# Fitting a nanobody to a DUF1830 protein

How does a binder grip a surface made mostly of polar groups that water already serves well? This site on a DUF1830 domain-containing protein from Cyanobacteriota spans strands and loops rich in serine, threonine, asparagine and charged residues. Whatever a nanobody covers here must give up water, and the new contacts have to repay that cost.

Target sequence: MTTESLKILQTFGWDSVSYKVLVQAKSGNRYLLWYYYPLAIEVGQEVLISFSYNTWVQINNPRNGKSSKIHQVSKIS

Starting nanobody (VHH): QVQLQESGGGLVQPGGSLRLSCAASGFTDRIQFSSWVRQAPGEGREWVSTIVEDNGKTYYADSVEGRFTIARDNVKNTLYLLMDSLKSDDTAVYYCARVVLKRSSSGFNYWGQGTQVTVSS

Predicted starting complex, target first:
């Protein structure tokens, strides 16, 4: 399991069955993430993503300790 | 039984330095990150700093960036907060806190009892 930090580019709030955000990896790639539990994140902050092999497992806010299982990921760029 | 024990607090003059320690024991779950949080009299808790256990990346609140350093010693299972250029506004009880690798969480999973830091002229 590895952890990477990604930057929040946009928050969308609740989207149907989960929360939705747009994030950017250090590579410059952008992803839409859906997750189940509110994290109190804001545009411009970094979040931590935990991976198991190539699977996106969990998103964490290091500023308050909130975390959520990731529901779905979609690469944009 | 999981325990976090802070130490190293005390009375210090403005401009002084202090090192806080947080000894951890009894953890069987993998620690995701460790943090310092402080609470001044009559105020809510204020996040200070976080270190990610997996890769060592650090984060600081704007109010302490450049003055405080979070560090860890994995051999001793101890978290540190090195505080320099202390100001009266830094007076607070300092807690260490941890998040373990789990499902969703509403906040830090474990907290210490706190250590008092007082900065006075």
């Amino acid at each position: 399991m590895t952890t990477e930090s990604l930057k929040i580019l946009q928050t969308f709030g609740w989207d149907s069955v989960s929360y939705k955000v747009l994030v950017q990896a250090k590579s410059g790639n952008r992803y839409l993430l859906w997750y189940y539990y509110p994290l109190a994140i804001e545009v411009g902050q970094e979040v931590l993503i935990s991976f198991s092999y190539n699977t996106w497992v969990q998103i964490n806010n290091p500023r308050n300790g909130k975390s959520s299982k990731i529901h779905q990921v979609s690469k944009i760029s | 039984q999981v325990q976090l024990q802070e130490s190293g607090g005390g009375l210090v003059q403005p401009g002084g330095s202090l090192r806080l320690s947080c000894a951890a024991s009894g953890f069987t779950d993998r620690i995701q990150f460790s943090s310092w949080v402080r609470q001044a009299p009559g105020e809510g808790r204020e996040w200070v700093s976080t270190i990610v256990e997996d890769n060592g990346k650090t984060y600081y609140a704007d109010s302490v960036e450049g003055r405080f350093t979070i560090a860890r010693d994995n051999v001793k299972n101890t978290l540190y907060l090195l505080m320099d250029s202390l100001k009266s506004d830094d007076t607070a009880v300092y807690y260490c806190a941890r998040v373990v690798l789990k499902r969703s969480s509403s906040g830090f999973n474990y907290w210490g009892q706190g250590t008092q830091v007082t900065v006075s002229s």

Residues are numbered sequentially along each chain, not by an antibody scheme. Every structure and binding outcome here is computed, not measured.

Mutant 1. Versus the starting design, Y59W is predicted to be the weaker binder. In the binder's CDR2, Y59 hydrogen-bonds to the target's E46 and rests against E46, L48 and P62. Tryptophan is bulkier and lacks the hydroxyl, which may spoil that fit, though the mutant has no reliable pose to check.

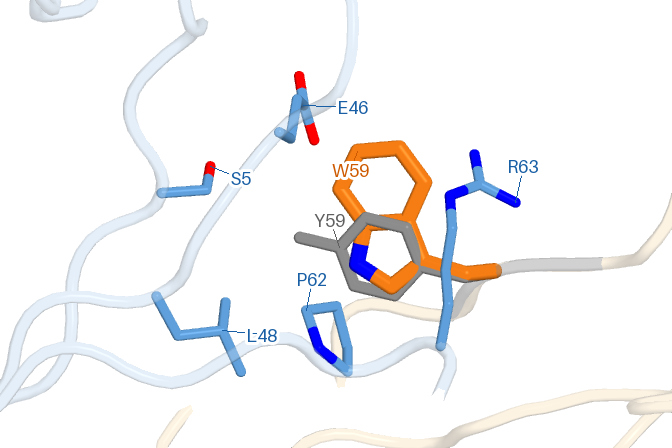
Y59W laid onto the earlier pose, with the old side chain gray, the new one orange, and target residues including E46, L48 and P62 blue. Here and below, any dashes link polar atoms that lie close in one sampled model; a bond that most other predictions lack is treated as absent in the text.

Mutant 2. The F33Y mutant's predicted affinity sinks far below that of the start. F33, in CDR1, sits among the target's L48, N60, P62 and G65. The new contacts are uncertain, but tyrosine adds only a hydroxyl, so the spot probably lacks either room or a partner for that group.

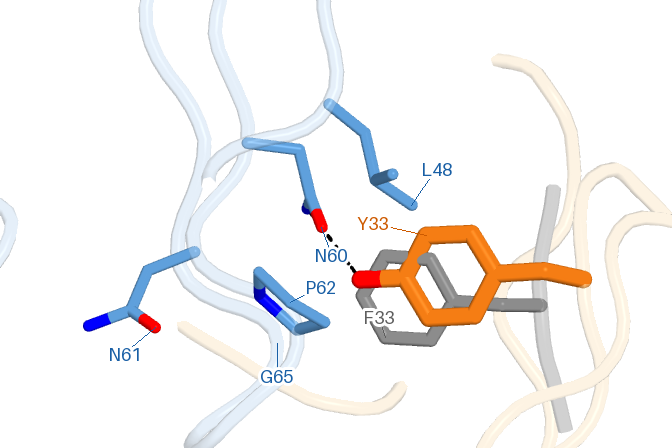
F33Y with target residues L48, N60, N61, P62 and G65.

Mutant 3. After V52E, computed binding is sharply reduced. V52, in CDR2, makes a nonpolar contact with the target's L48. No dependable pose emerges for glutamate, but pressing a longer, charged side chain against leucine is likely to be costly.

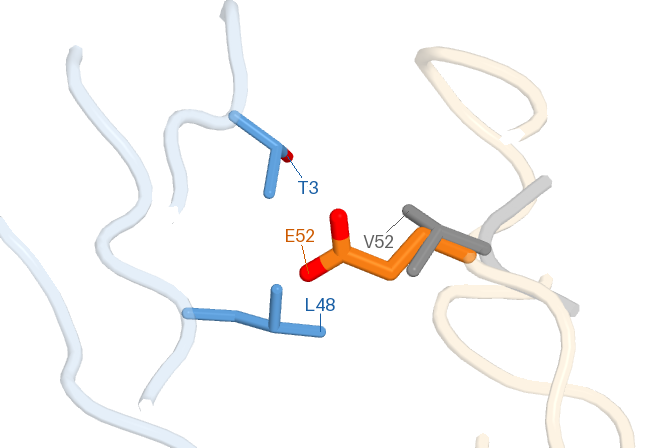
V52E laid onto the earlier pose, beside target residues T3 and L48.

Mutant 4. Per the model, Q32I greatly boosts affinity. Q32, in CDR1, hydrogen-bonds to the target's S50 and N60, whereas isoleucine only grazes those two, T3 and L48. Elsewhere, the binder's R30, F33 and L101 gain contacts with the target's M1, N61 and Q58, respectively. A compact nonpolar residue may let its neighbours settle, outweighing the lost hydrogen bonds. Q32I is carried forward.

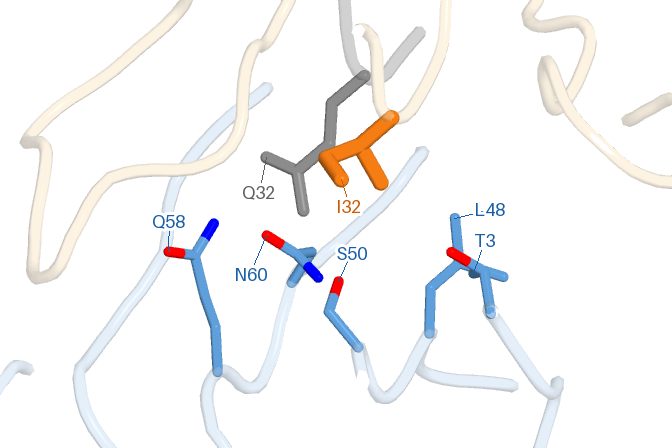
Q32I with target residues T3, L48, S50, Q58 and N60.

Mutant 5. When you put I32S into the binder, predicted affinity falls steeply. Isoleucine's contacts with the target's T3, L48, S50 and N60 are light, yet with serine the complex cannot be placed confidently. A small polar side chain may leave that space poorly filled.

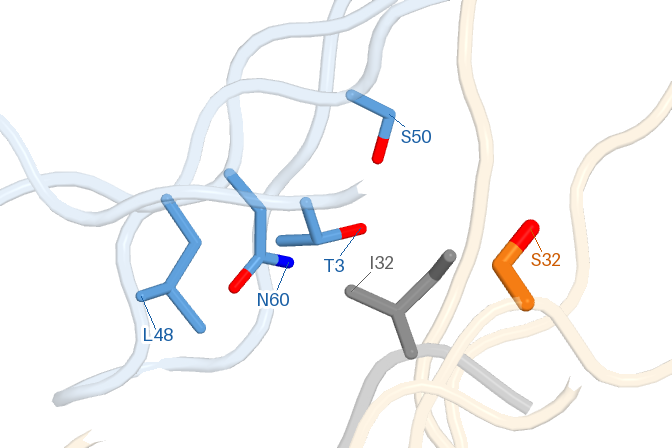
I32S with target residues T3, L48, S50 and N60.

Mutant 6. Versus the best design so far, G107A is expected to be a much weaker binder. G107, in CDR3, skims the target's N64, G65 and K66. The mutant's pose is unresolved, but an added methyl could crowd this stretch or disfavor a backbone shape that glycine allows.

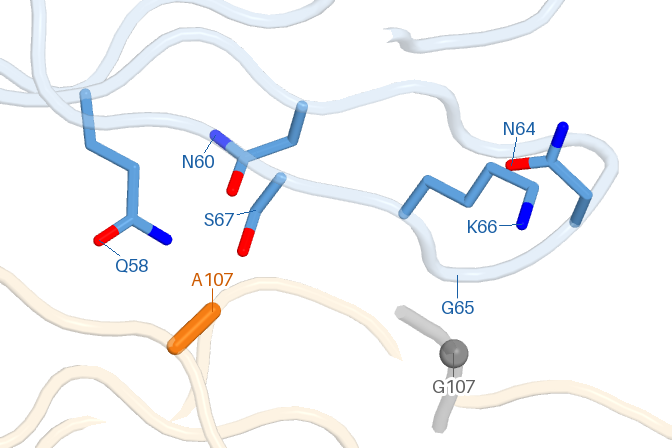
G107A laid onto the earlier pose, near target residues including N64, G65 and K66.

Mutant 7. The F108N mutant's modelled affinity drops far below that of the best design so far. F108, in CDR3, lies against the target's N64 and G65, while asparagine merely brushes G65. The pose shifts, and the binder's F33 trades the target's N61 and P62 for T3 and N60. Glycine leaves its backbone exposed, and a flat ring covering it probably helps hold the nanobody in place.

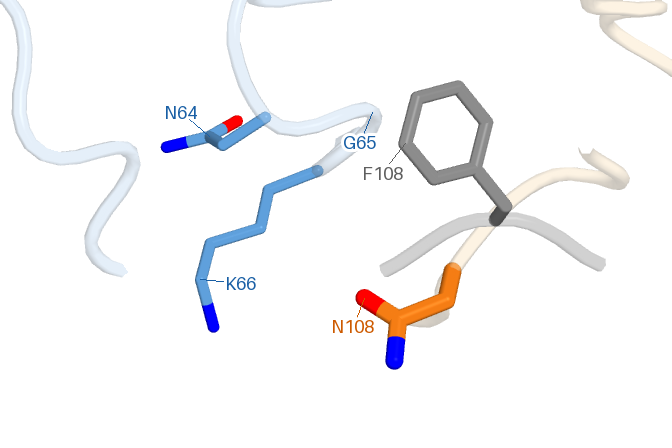
F108N with target residues N64, G65 and K66.

Mutant 8. After R30N, predicted binding improves. R30, in CDR1, touches the target's M1 and hydrogen-bonds to its backbone; asparagine keeps the contact without the bond. The binder's V52 gains the target's T3, while F33 of the binder loses the target's N61. These contacts do not clearly explain the gain, though a shorter side chain may cost less to immobilize. R30N is kept alongside Q32I.

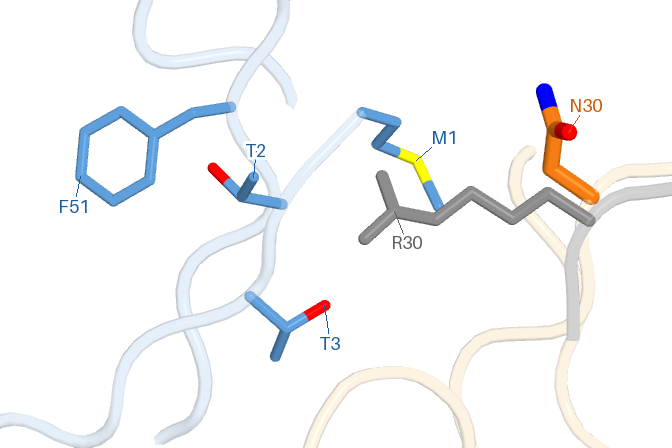
R30N with target residues M1, T2, T3 and F51.

Mutant 9. Per the model, V52L lowers affinity substantially. Valine now meets both T3 and L48 of the target, but leucine keeps only L48. Together with the glutamate result, this suggests that the position needs valine's compact shape, and that being nonpolar is not enough.

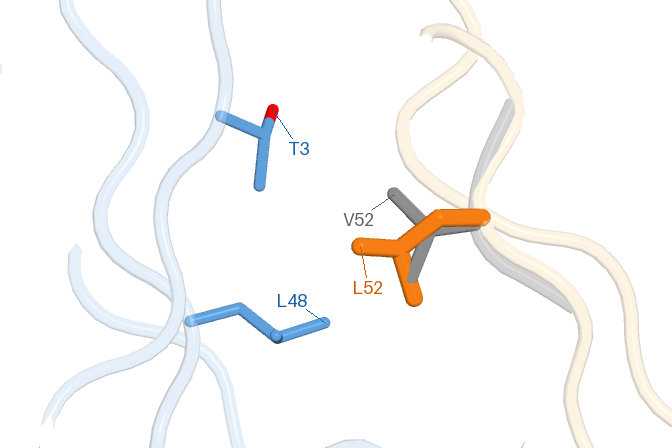
V52L with target residues T3 and L48.

Mutant 10. Put D54V into the binder, and computed affinity falls a long way. D54, in CDR2, leans on the target's T2 and hydrogen-bonds to the T3 backbone. Valine touches T3, but its side chain cannot make that bond. Despite gains elsewhere, the binder's V52 and Y59 lose the target's T3 and L48, respectively, so aspartate may anchor the whole loop.

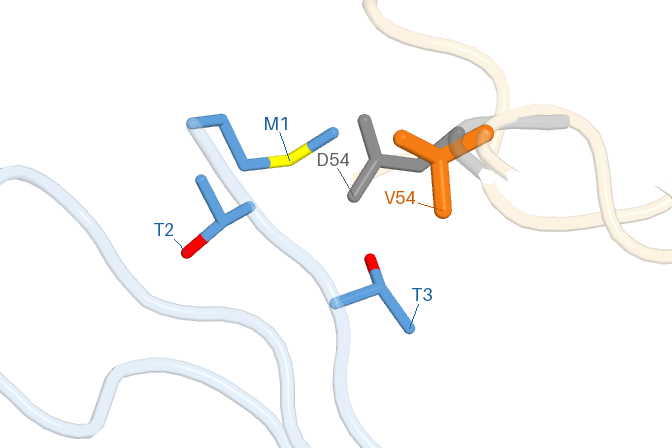
D54V with target residues M1, T2 and T3.

Mutant 11. Against the best design so far, I32L is predicted to be the weaker binder. Isoleucine at this stage sits against the target's N60, while leucine makes only glancing contact with T3, S50, Q58 and N60. The two are isomers, so the position of the branch probably matters.

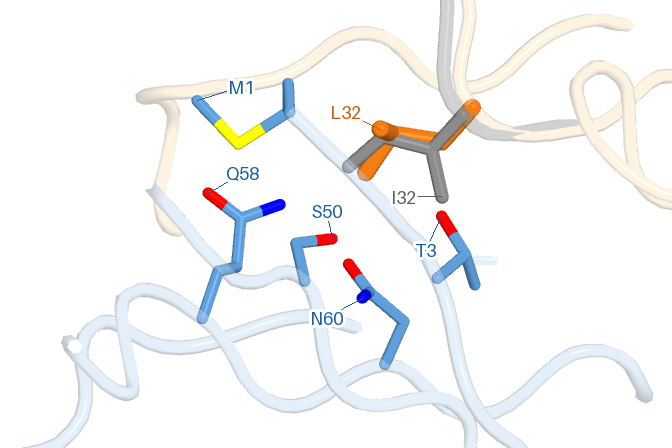
I32L with target residues M1, T3, S50, Q58 and N60.

Mutant 12. The K102G mutant's predicted affinity rises above that of the best design so far. This CDR3 position hydrogen-bonds to the target's Q58 through its backbone, with or without the lysine side chain. The binder's V100 adds a backbone bond to the same glutamine, and its S104 gains contact with the target's S68. Glycine may let the loop fit more closely. K102G is carried forward.

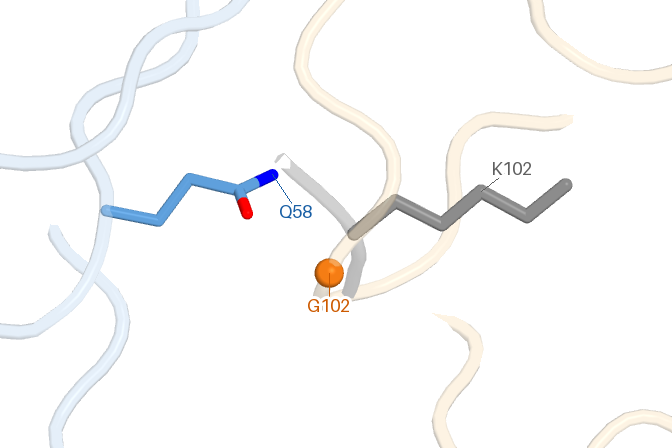
K102G with target residue Q58.

Mutant 13. After S106R, modelled binding is essentially unchanged. Serine and arginine at this CDR3 position both bond through their backbone to the target's K66, which may explain why so different a side chain matters so little. S106 stays.

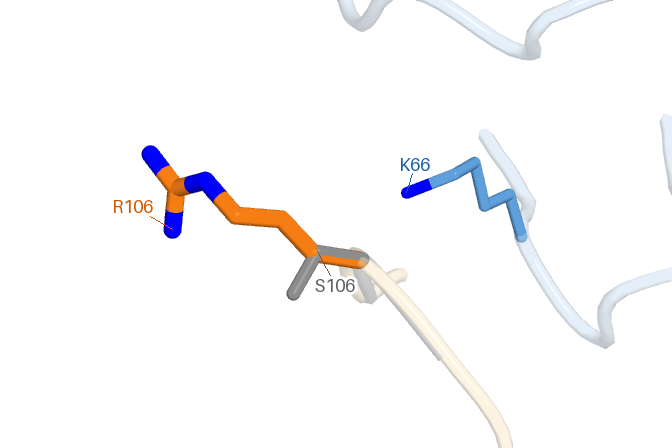
S106R with target residue K66.

Mutant 14. Per the model, S104M does not appreciably alter affinity. S104, in CDR3, touches the target's Y37 and S68 and hydrogen-bonds to the K69 backbone. Methionine instead lies against K69, and the binder's V100 loses its bond to the target's Q58. The new packing may offset those losses. The edit is not kept.

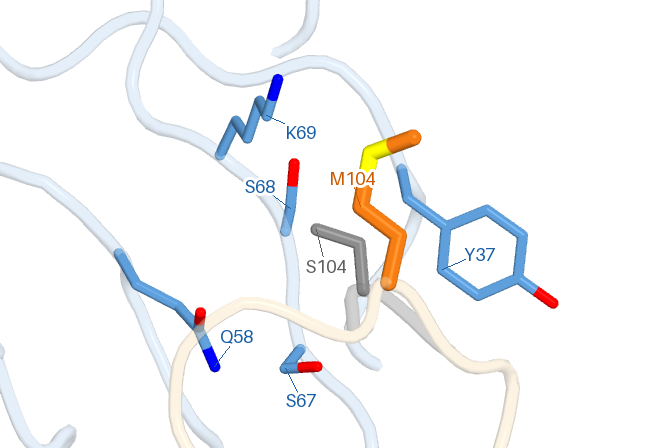
S104M with target residues Y37, Q58, S67, S68 and K69.

Mutant 15. When you put S104N into the binder, predicted affinity holds. Asparagine preserves the contact with the target's Y37 and the bond to the K69 backbone, though not the S68 contact. A backbone bond to the target's S67 passes from the binder's S105 to its R103. It looks like an even exchange, and serine remains.

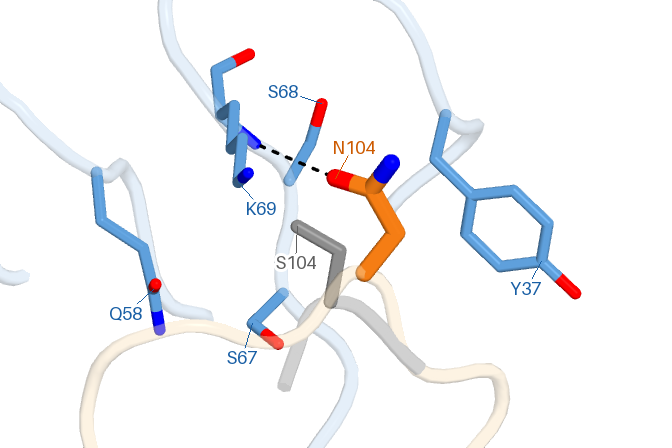
S104N with target residues Y37, Q58, S67, S68 and K69.

Mutant 16. Versus the best design so far, S106E is expected to bind about equally well. The backbone bond to the target's K66 persists, and no salt bridge appears. Since neither charge shifts the outcome, this side chain probably faces solvent. S106 is retained.

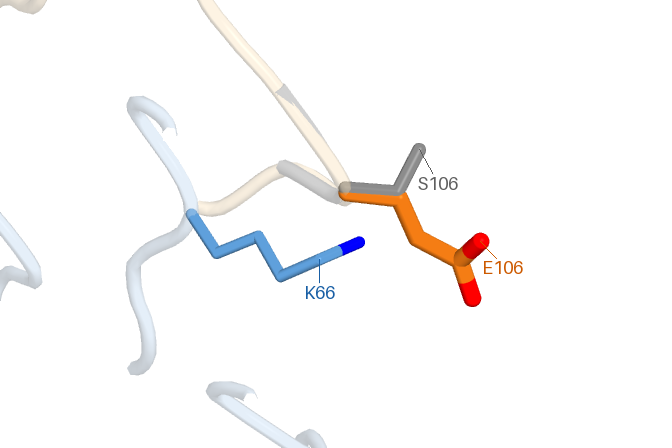
S106E with target residue K66.

Mutant 17. The N30D mutant's computed affinity stays about level with that of the best design so far. Both residues rest against the target's M1, suggesting that their similar size matters more than their difference in charge. N30 stays.

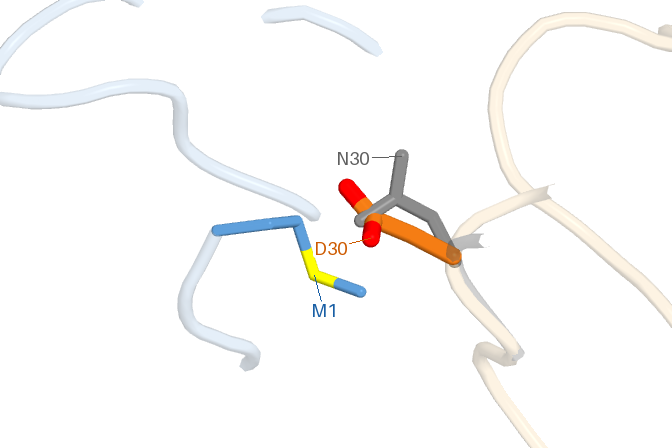
N30D with target residue M1.

Mutant 18. After I32W, predicted binding is greatly reduced. Where isoleucine meets the target's N60, tryptophan hydrogen-bonds to T3 and spreads across T3, L48, I49, S50, Q58, I59 and N60. Other contacts form too, but the binder's F33 loses the target's P62 and G65, and its N30 loses the target's M1. The large ring seems to win its contacts at its neighbours' expense.

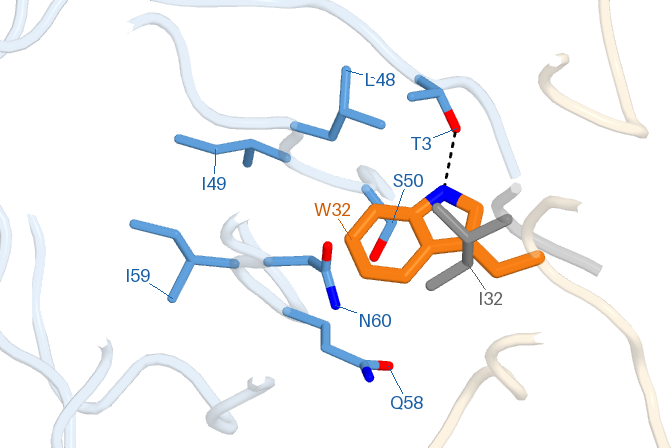
I32W with target residues including T3, L48, S50, Q58 and N60.

Mutant 19. Per the model, T50Q strongly lowers affinity. The binder's T50, in CDR2, nestles against the target's P62 and hydrogen-bonds to its backbone. Glutamine bonds to the target's N60 instead, and the pose shifts, separating the binder's I32 and F33 from the target's N60 and P62, respectively. The longer side chain probably cannot fit where threonine does.

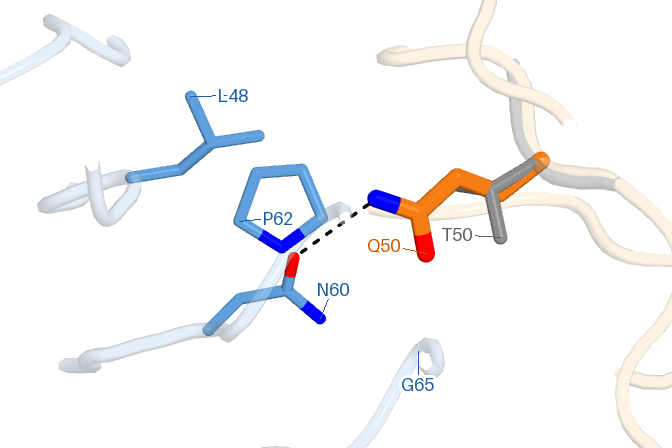
T50Q with the old binder laid onto the new pose, near target residues L48, N60, P62 and G65.

The best design overall is R30N+Q32I+K102G. It is predicted to bind far better than the start, and its interface is modelled with confidence.

Final sequence: QVQLQESGGGLVQPGGSLRLSCAASGFTDNIIFSSWVRQAPGEGREWVSTIVEDNGKTYYADSVEGRFTIARDNVKNTLYLLMDSLKSDDTAVYYCARVVLGRSSSGFNYWGQGTQVTVSS

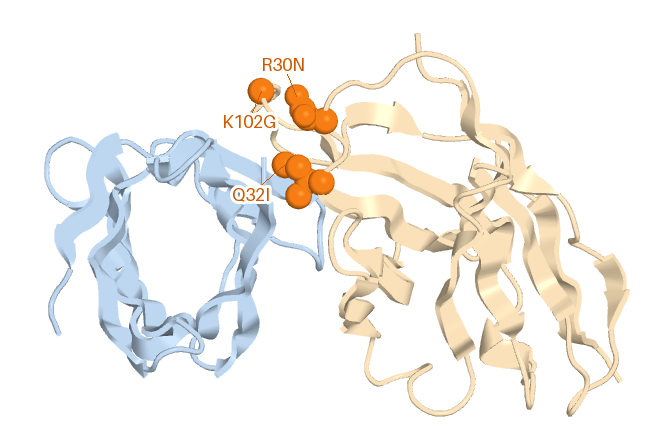
The final complex, with the target pale blue, the binder pale orange, and side chains that differ from the start as orange spheres.

So what does this target want? The predictions favor a closely fitted, largely nonpolar patch over its L48 and its N60 to G65 stretch. On the binder, that means phenylalanines at 33 and 108 and compact, beta-branched residues at 32 and 52, namely isoleucine and valine. Around this patch they favor well-placed hydrogen bonds: the binder's T50 to the target's P62 backbone, D54 to the target's T3 backbone, and Y59 to the target's E46.

In the models, CDR3 holds the target's Q58, K66 and S67 largely through its own backbone. Glycine is preferred to lysine at binder position 102 and to alanine at 107, while 104 and 106 tolerate the replacements tried. At binder position 30, a short asparagine or aspartate is favored over arginine.

The predictions argue against extra bulk at binder positions 32, 33, 50, 52, 59 and 107, small polar residues at 32 or 108, and losing the hydrogen-bonding group at 54. A side chain that touches more of the target is no bargain if it pulls its neighbours out of place.